# Substitutions in a minibinder against MgrA

The target is MgrA, a helix-turn-helix transcriptional regulator from Streptococcus. Its site is mostly helical, combining the N-terminal region with C-terminal helices whose hydrophobic side chains lie among charged ones.

Target sequence: MDWRFSELLKEYQINSRDYGILLAISNKEELTQINVGDLLKIDRTTIGQLIDCLEMKGLIFRKRNPQDRRQNIVLLTDSGRELVETMWLKMLGVEKEVLNDLSGIQEKVILDIAQFIKEKNNG

The binder has 68 residues in three helices.

Starting sequence: MSDDEETKAFARWLLINMPGEHPEFIDFVLRGGASDAEARAMVDRLSEPLTTAYGAFLASLEPRRRHQ

Predicted structure:
């Protein structure tokens, strides 16, 4: 099990939080850096560092916000878009294998954890 | 998507995305049989990364909106 997806993330030199940031940008129009931080519950200093790092890797870029020049819009580069799509397809393949490998008592634990997180976050 | 389907999808998301940075999370799940109290303690212990994972999961559920 497992752990093939985490090895894929290492291959692209990003972690799962980086991937979540890229997904958020891919799925929503014209997010600011602050918007991404709010969505993922990441403080402003940390999100700034993460965005800088992803930009250095060529996965995102900043675009001037015509309504507020202090808040740039973050967008995927072509490489970032390709990475998100490639990782999404690989994740779907891993997802099928993960489900086949769990016993009922293991599945119950992860379902309980998922439910508790949703409840904690107004789920 | 129903709430039950969402919970199952999020559970799969966690299994896929947590192990690289939080191997203790996966070890806990694979052990099986954790009580409600033990599972809640795990959620509290990893509250920040799990909350971030939930936000990322919700972002992944939105179909590709027209973004052009």
């Amino acid at each position: 099990m497992d752990w093939r997806f985490s090895e894929l993330l290492k291959e692209y030199q990003i972690n799962s939080r980086d991937y979540g940031i890229l997904l958020a940008i891919s799925n929503k129009e014209e997010l600011t850096q602050i918007n991404v931080g709010d969505l993922l519950k990441i403080d402003r200093t940390t999100i700034g560092q993460l965005i800088d790092c992803l930009e250095m890797k060529g996965l995102i870029f900043r675009k001037r916000n015509p309504q507020d020049r202090r808040q740039n819009i973050v967008l995927l580069t072509d490489s970032g878009r390709e990475l998100v799509e490639t990782m999404w397809l690989k994740m779907l393949g891993v997802e099928k294998e993960v489900l086949n490998d769990l016993s009922g008592i293991q599945e119950k634990v992860i379902l309980d954890i998922a439910q508790f997180i949703k409840e904690k976050n107004n789920g | 998507m129903s709430d039950d389907e969402e919970t199952k999808a999020f559970a799969r998301w966690l299994l896929i995305n947590m192990p690289g940075e939080h191997p203790e999370f996966i070890d806990f799940v694979l052990r099986g049989g954790a009580s409600d109290a033990e599972a809640r303690a795990m959620v509290d212990r990893l509250s920040e990364p799990l909350t971030t994972a939930y936000g990322a999961f919700l972002a992944s559920l939105e179909p590709r909106r027209r973004h052009q």

All structures and outcomes are computed rather than measured, with each substitution's effect inferred from the modelled interface. Each step is made on, and compared with, the baseline, meaning the best design so far.

## Step 1: R66K

R66K, applied to this binder, yields predicted binding equivalent to the baseline's. Neither arginine nor lysine at this helix 3 position holds a lasting contact with the target, and the charge is conserved. Binder R64 gains a hydrogen bond to target N27 without evident benefit. The starting design remains the baseline.

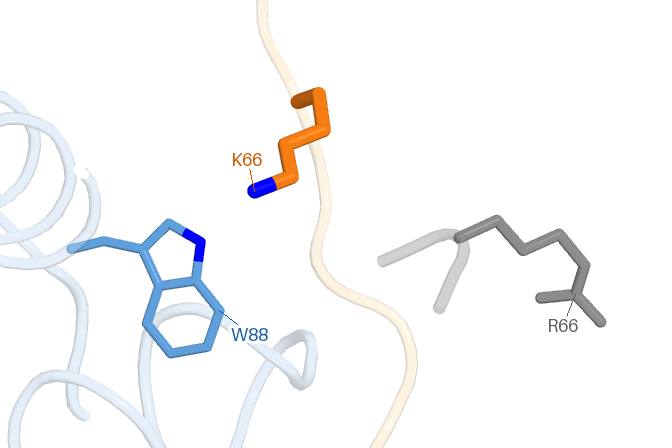
R66K near target W88, with the old side chain in gray, the new one in orange and target residues in blue. Here and below, any dashes link polar atoms that lie close in one sampled model; only those that persist from model to model count as bonds in the text.

## Step 2: F28R+A56L

Should the binder carry F28R+A56L, its predicted affinity falls sharply. In the baseline, F28 in helix 2 rests against target V109 and I113, while A56 in helix 3 grazes target G20 and L40. The variant cannot be placed reliably, so its contacts are unknown. A charge on a hydrophobic patch or crowding by leucine could each be responsible. Neither is kept.

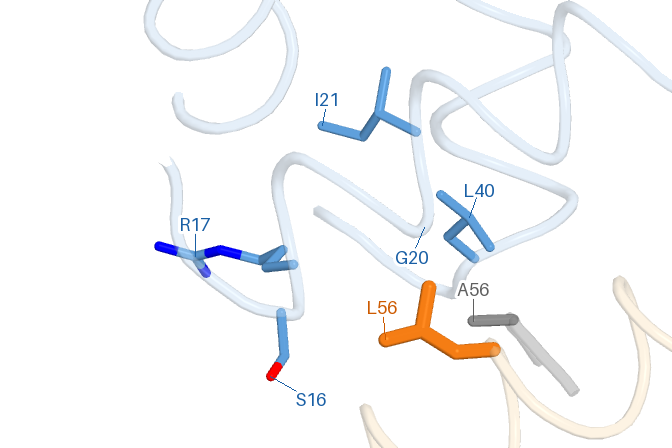
A56L with target S16, R17, G20, I21 and L40.

## Step 3: P19R

The takeaway for P19R is that predicted binding holds steady. This loop residue trades proline's packing against target W3 for arginine's against target D2, perhaps an even exchange. Proline stays.

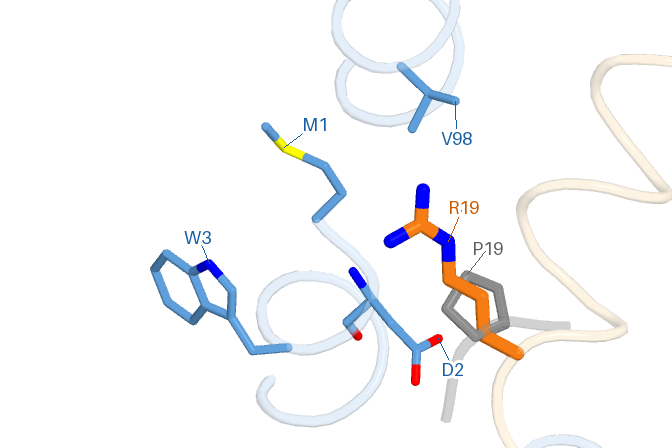
P19R with target M1, D2, W3 and V98.

## Step 4: E21T+G32N

For E21T+G32N, the computed verdict is destabilizing for binding. Both positions lie in loops. T21 touches target N15 and S16 but lacks glutamate's hydrogen bond to target N15, and position 32 only skims the target before and after. Binder W13 also loses target M91, and binder A59 its backbone hydrogen bond to target N27. These losses may explain the decline, though neither substitution is isolated. Both are dropped.

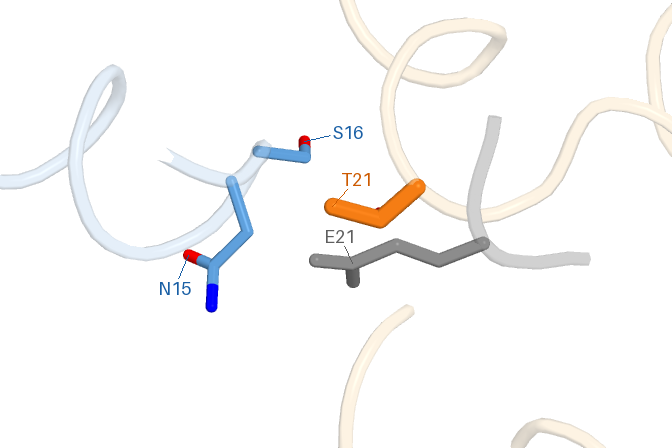
E21T beside target N15 and S16.

## Step 5: N17H+A39K

Modelled binding after N17H+A39K improves greatly. In helix 1, H17 keeps asparagine's packing with target F5 and S16 and its backbone hydrogen bond to the serine. It adds a further hydrogen bond there and reaches target Y19.

In helix 3, A39 touches only target F116, whereas K39 also lies along target V109, D112 and I113 and forms a salt bridge with the aspartate. Lysine's hydrocarbon stem and charged tip plausibly suit this mixed surface, despite target K108 nearby. The gain belongs to the pair, which becomes the baseline.

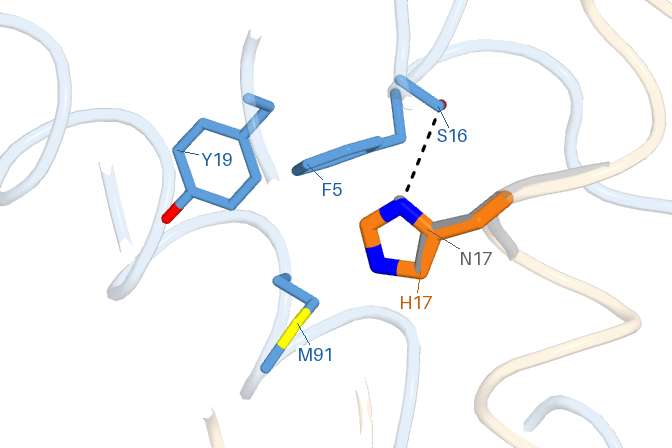
N17H among target F5, S16, Y19 and M91.

## Step 6: P19R+R45E

The binder bearing P19R+R45E is predicted to stick far worse than the baseline. R19 gives up proline's contact with target W3 for a salt bridge to target D2, while position 45 in helix 3 has no stable partner either way. Binder E21 and T52 lose packing with target N15 and I42, respectively. The new bridge apparently cannot offset the pair's costs, and the baseline stands.

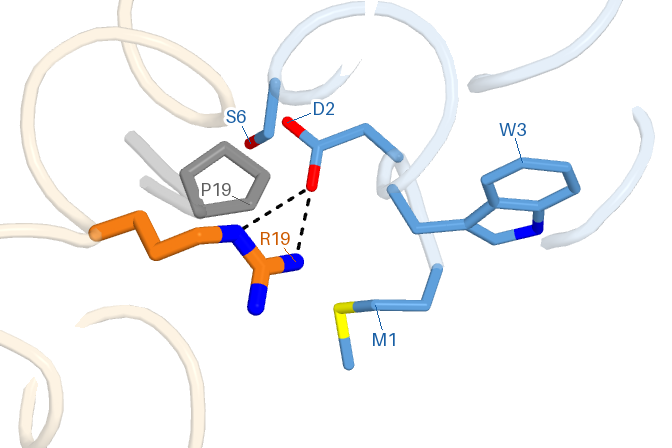
P19R with target M1, D2, W3 and S6.

## Step 7: F10L+S47D

Applying F10L+S47D yields a much looser binder in the prediction. In helix 1, F10 lies against target A114 and I117; leucine keeps the alanine but meets target K118 instead of the isoleucine. In helix 3, D47 turns serine's hydrogen bond with target K120 into a salt bridge. Lost aromatic packing or the cost of stripping water from aspartate could be at fault. The pair is discarded.

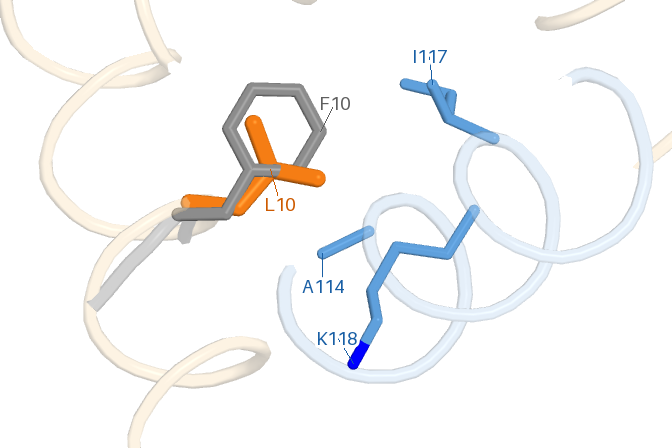
F10L against target A114, I117 and K118.

## Step 8: P19R

Should the current baseline carry P19R alone, its expected affinity falls steeply. Arginine touches target W3 just as proline does, so the contacts do not explain the drop. The same substitution is neutral in step 3, before N17H+A39K, suggesting that its effect depends on the surrounding sequence. It could also account for step 6. Proline is retained.

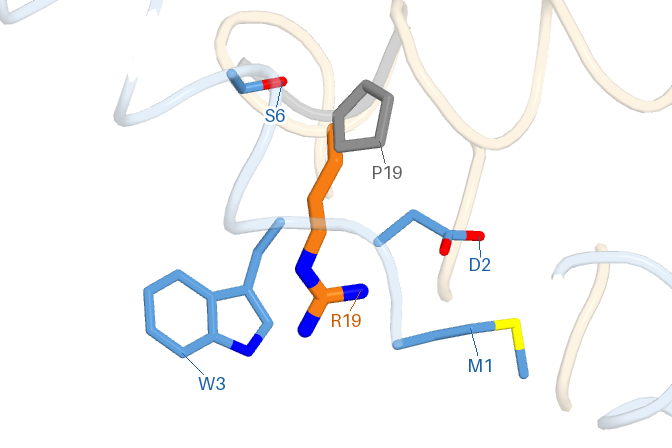
P19R near target M1, D2, W3 and S6.

## Step 9: V43Y

The takeaway for V43Y is that modelled binding deteriorates. Valine in helix 3 touches target I117, and tyrosine extends to target F116 and K120 as well. However, binder K39 loses target F116, and binder D44 loses its salt bridge to target K120. The large ring seems to displace its neighbors, so V43 stays.

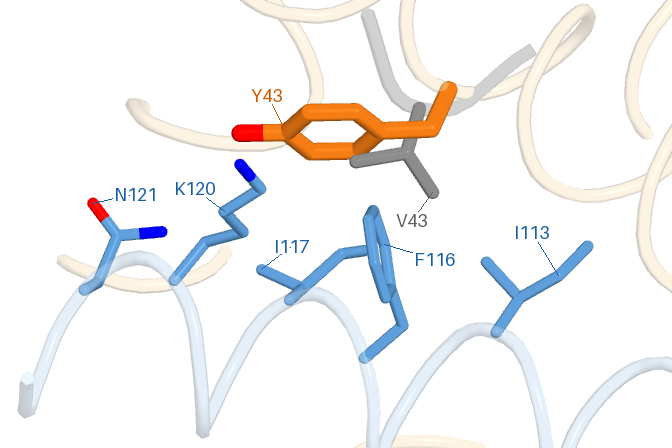
V43Y among target I113, F116, I117, K120 and N121.

## Step 10: T52I

For T52I, the predicted verdict is strongly destabilizing for binding. Threonine in helix 3 nestles against target R17 and I42 and hydrogen-bonds to the backbone of target L40. Isoleucine, also branched but lacking a hydroxyl, keeps only target I42. The hydroxyl probably anchors this part of the helix, and T52 is retained.

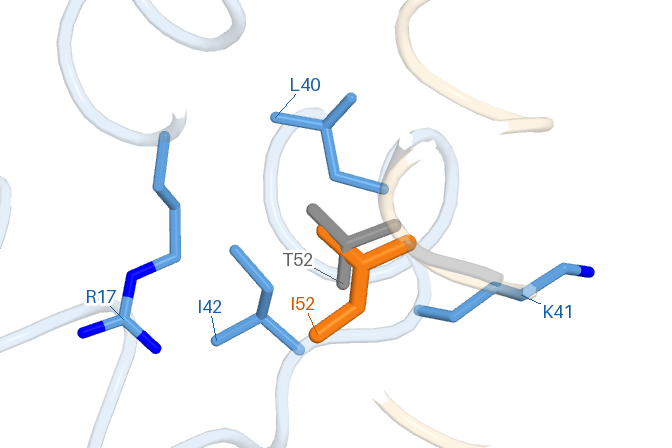
T52I with target R17, L40, K41 and I42.

## Step 11: F10L+A56G

Computed binding after F10L+A56G remains comparable. L10 again exchanges target I117 for target K118, but binder L14 now covers the isoleucine. Position 56 stays in marginal contact. Binder R12 loses its salt bridge to target E95, and binder H17 its contact with target Y19, without net cost. This points toward S47D as the problem in step 7, although A56G could be compensating here. The baseline is unchanged.

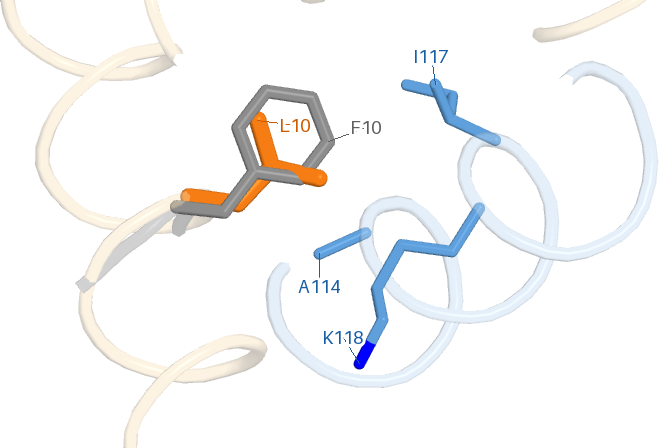
F10L beside target A114, I117 and K118.

## Step 12: R40M

The binder bearing R40M is expected to stick about as well as the baseline. Both side chains lean from helix 3 onto target F116, suggesting that this contact needs a long nonpolar stretch more than a charge. R40 stays.

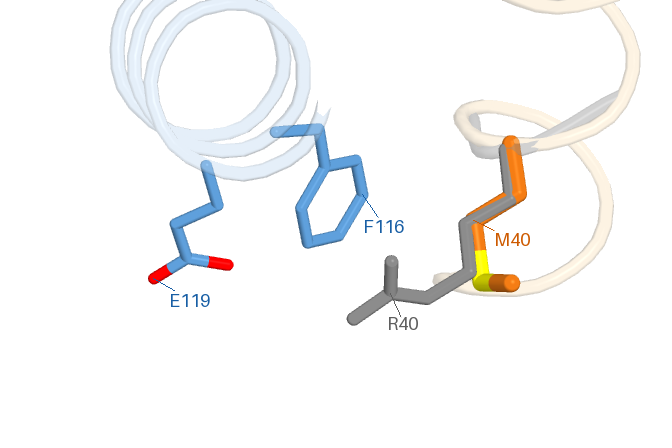
R40M with target F116 and E119.

## Step 13: E6Y+D44Q

E6Y+D44Q, applied to the baseline, yields far looser predicted binding. Y6 in helix 1 still touches target K118 but cannot form glutamate's salt bridge. Q44 in helix 3 only brushes target K120, with which aspartate pairs. Binder D3 also loses its backbone hydrogen bond to target K118. Removing acidic partners from both lysines is the likely cause, though each substitution's share is unknown. Neither is kept.

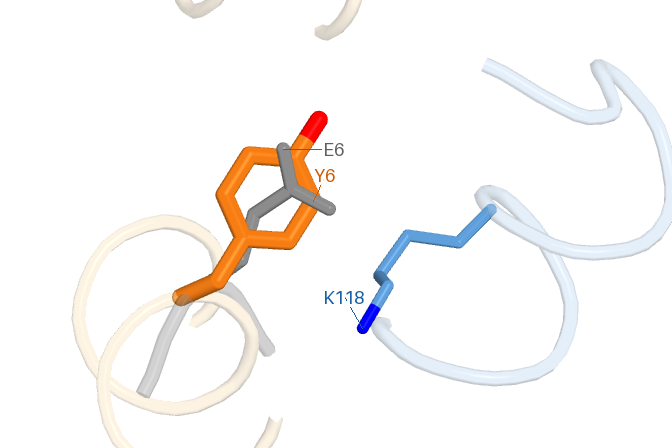
E6Y beside target K118.

## Step 14: K39M+R64N

Should the binder carry K39M+R64N, its modelled affinity holds steady. Methionine preserves lysine's packing along target V109, D112, I113 and F116, shedding both the salt bridge and the like-charge approach to target K108. In helix 3, N64 gives up arginine's contact with target W88 and salt bridge to target E95. Unless the changes offset each other, packing seems to matter more than charge at binder position 39. The baseline stands.

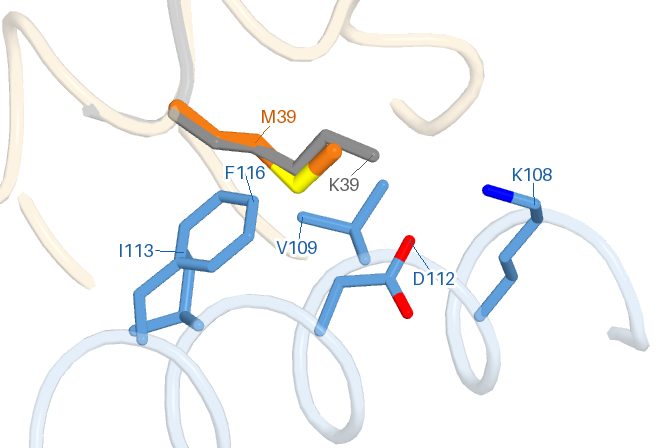
K39M along target K108, V109, D112, I113 and F116.

## Step 15: G20Q+G55W

The takeaway for G20Q+G55W is that predicted binding deteriorates. Loop residue Q20 keeps glycine's backbone hydrogen bond to target S6, adding contacts with target L9, K10 and N15 and hydrogen bonds to the target backbone. In helix 3, where glycine hardly reaches the target, W55 engages target L40, K41 and N121. Meanwhile, binder H17 loses packing and a hydrogen bond with target S16, and binder A59 loses target A24. The added bulk may disturb more useful contacts than it creates. Both glycines stay.

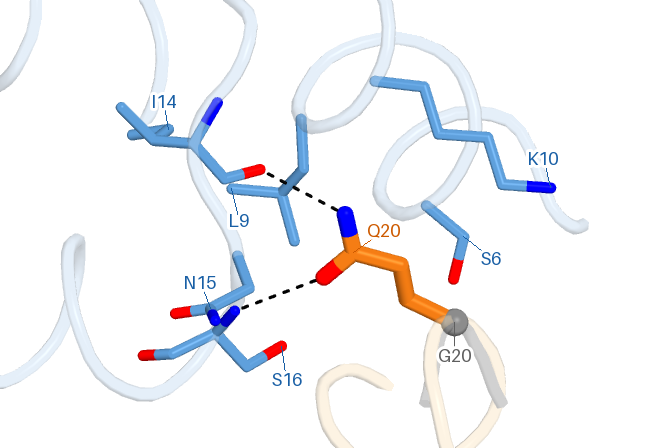
G20Q among target S6, L9, K10, I14, N15 and S16.

## Step 16: P63Y

For P63Y, the computed verdict is strongly stabilizing for binding. Proline, late in helix 3, touches only target N27. Tyrosine settles against target L23, S26, V84 and W88 and makes a backbone hydrogen bond to target N27. Its ring likely fills a largely hydrophobic patch beyond proline's reach, and removing proline may also favor the helix. Binder L15 and I16 gain packing with target L102 and V98, respectively. P63Y is carried forward.

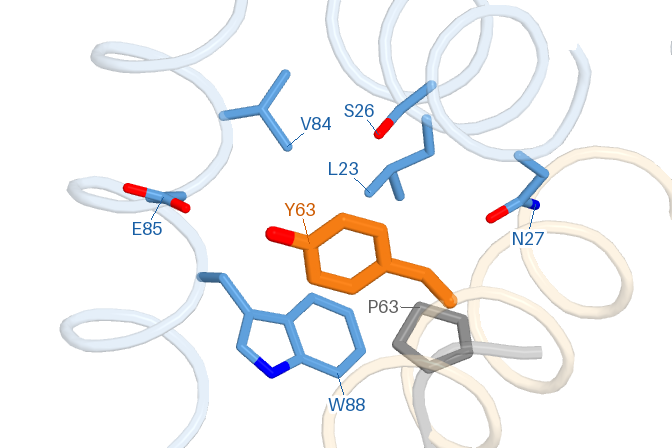
P63Y among target L23, S26, N27, V84, E85 and W88.

## The resulting design: N17H+A39K+P63Y

The best design carries N17H+A39K+P63Y. It is predicted to bind far better than the start, with a confidently modelled interface.

Final sequence: MSDDEETKAFARWLLIHMPGEHPEFIDFVLRGGASDAEKRAMVDRLSEPLTTAYGAFLASLEYRRRHQ

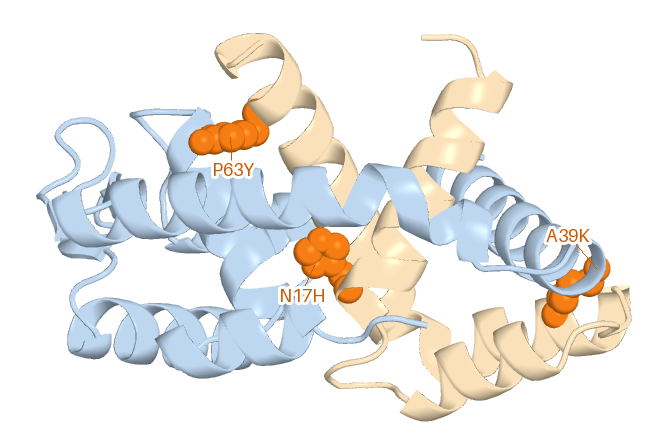
The whole complex, with the target in pale blue, the binder in pale orange and the side chains of N17H+A39K+P63Y as orange spheres.

## What MgrA wants from a binder

The predictions favor a hydrophobic core, with binder F10, L14, F25, F28 and V43 covering the target helix from V109 to I117, and an aromatic ring at binder position 63 against target L23, V84 and W88. They also favor histidine at binder position 17 together with a long side chain at 39. Methionine appears acceptable at 39 or 40.

Around that core, the modelled interface prefers acidic binder residues at 6 and 44 facing target K118 and K120, a hydroxyl at binder position 52 for the backbone of target L40, and probably a neutral hydrogen-bonding side chain at binder position 47.

On the binder, the predictions disfavor arginine at 19 once H17 and K39 are present, tyrosine at 43 and isoleucine at 52. F28R+A56L, E21T+G32N and G20Q+G55W are disfavored as pairs. Extra contacts alone do not ensure better predicted binding: bulk seems to help where it reaches unused target surface, and to hurt where it dislodges important neighbors.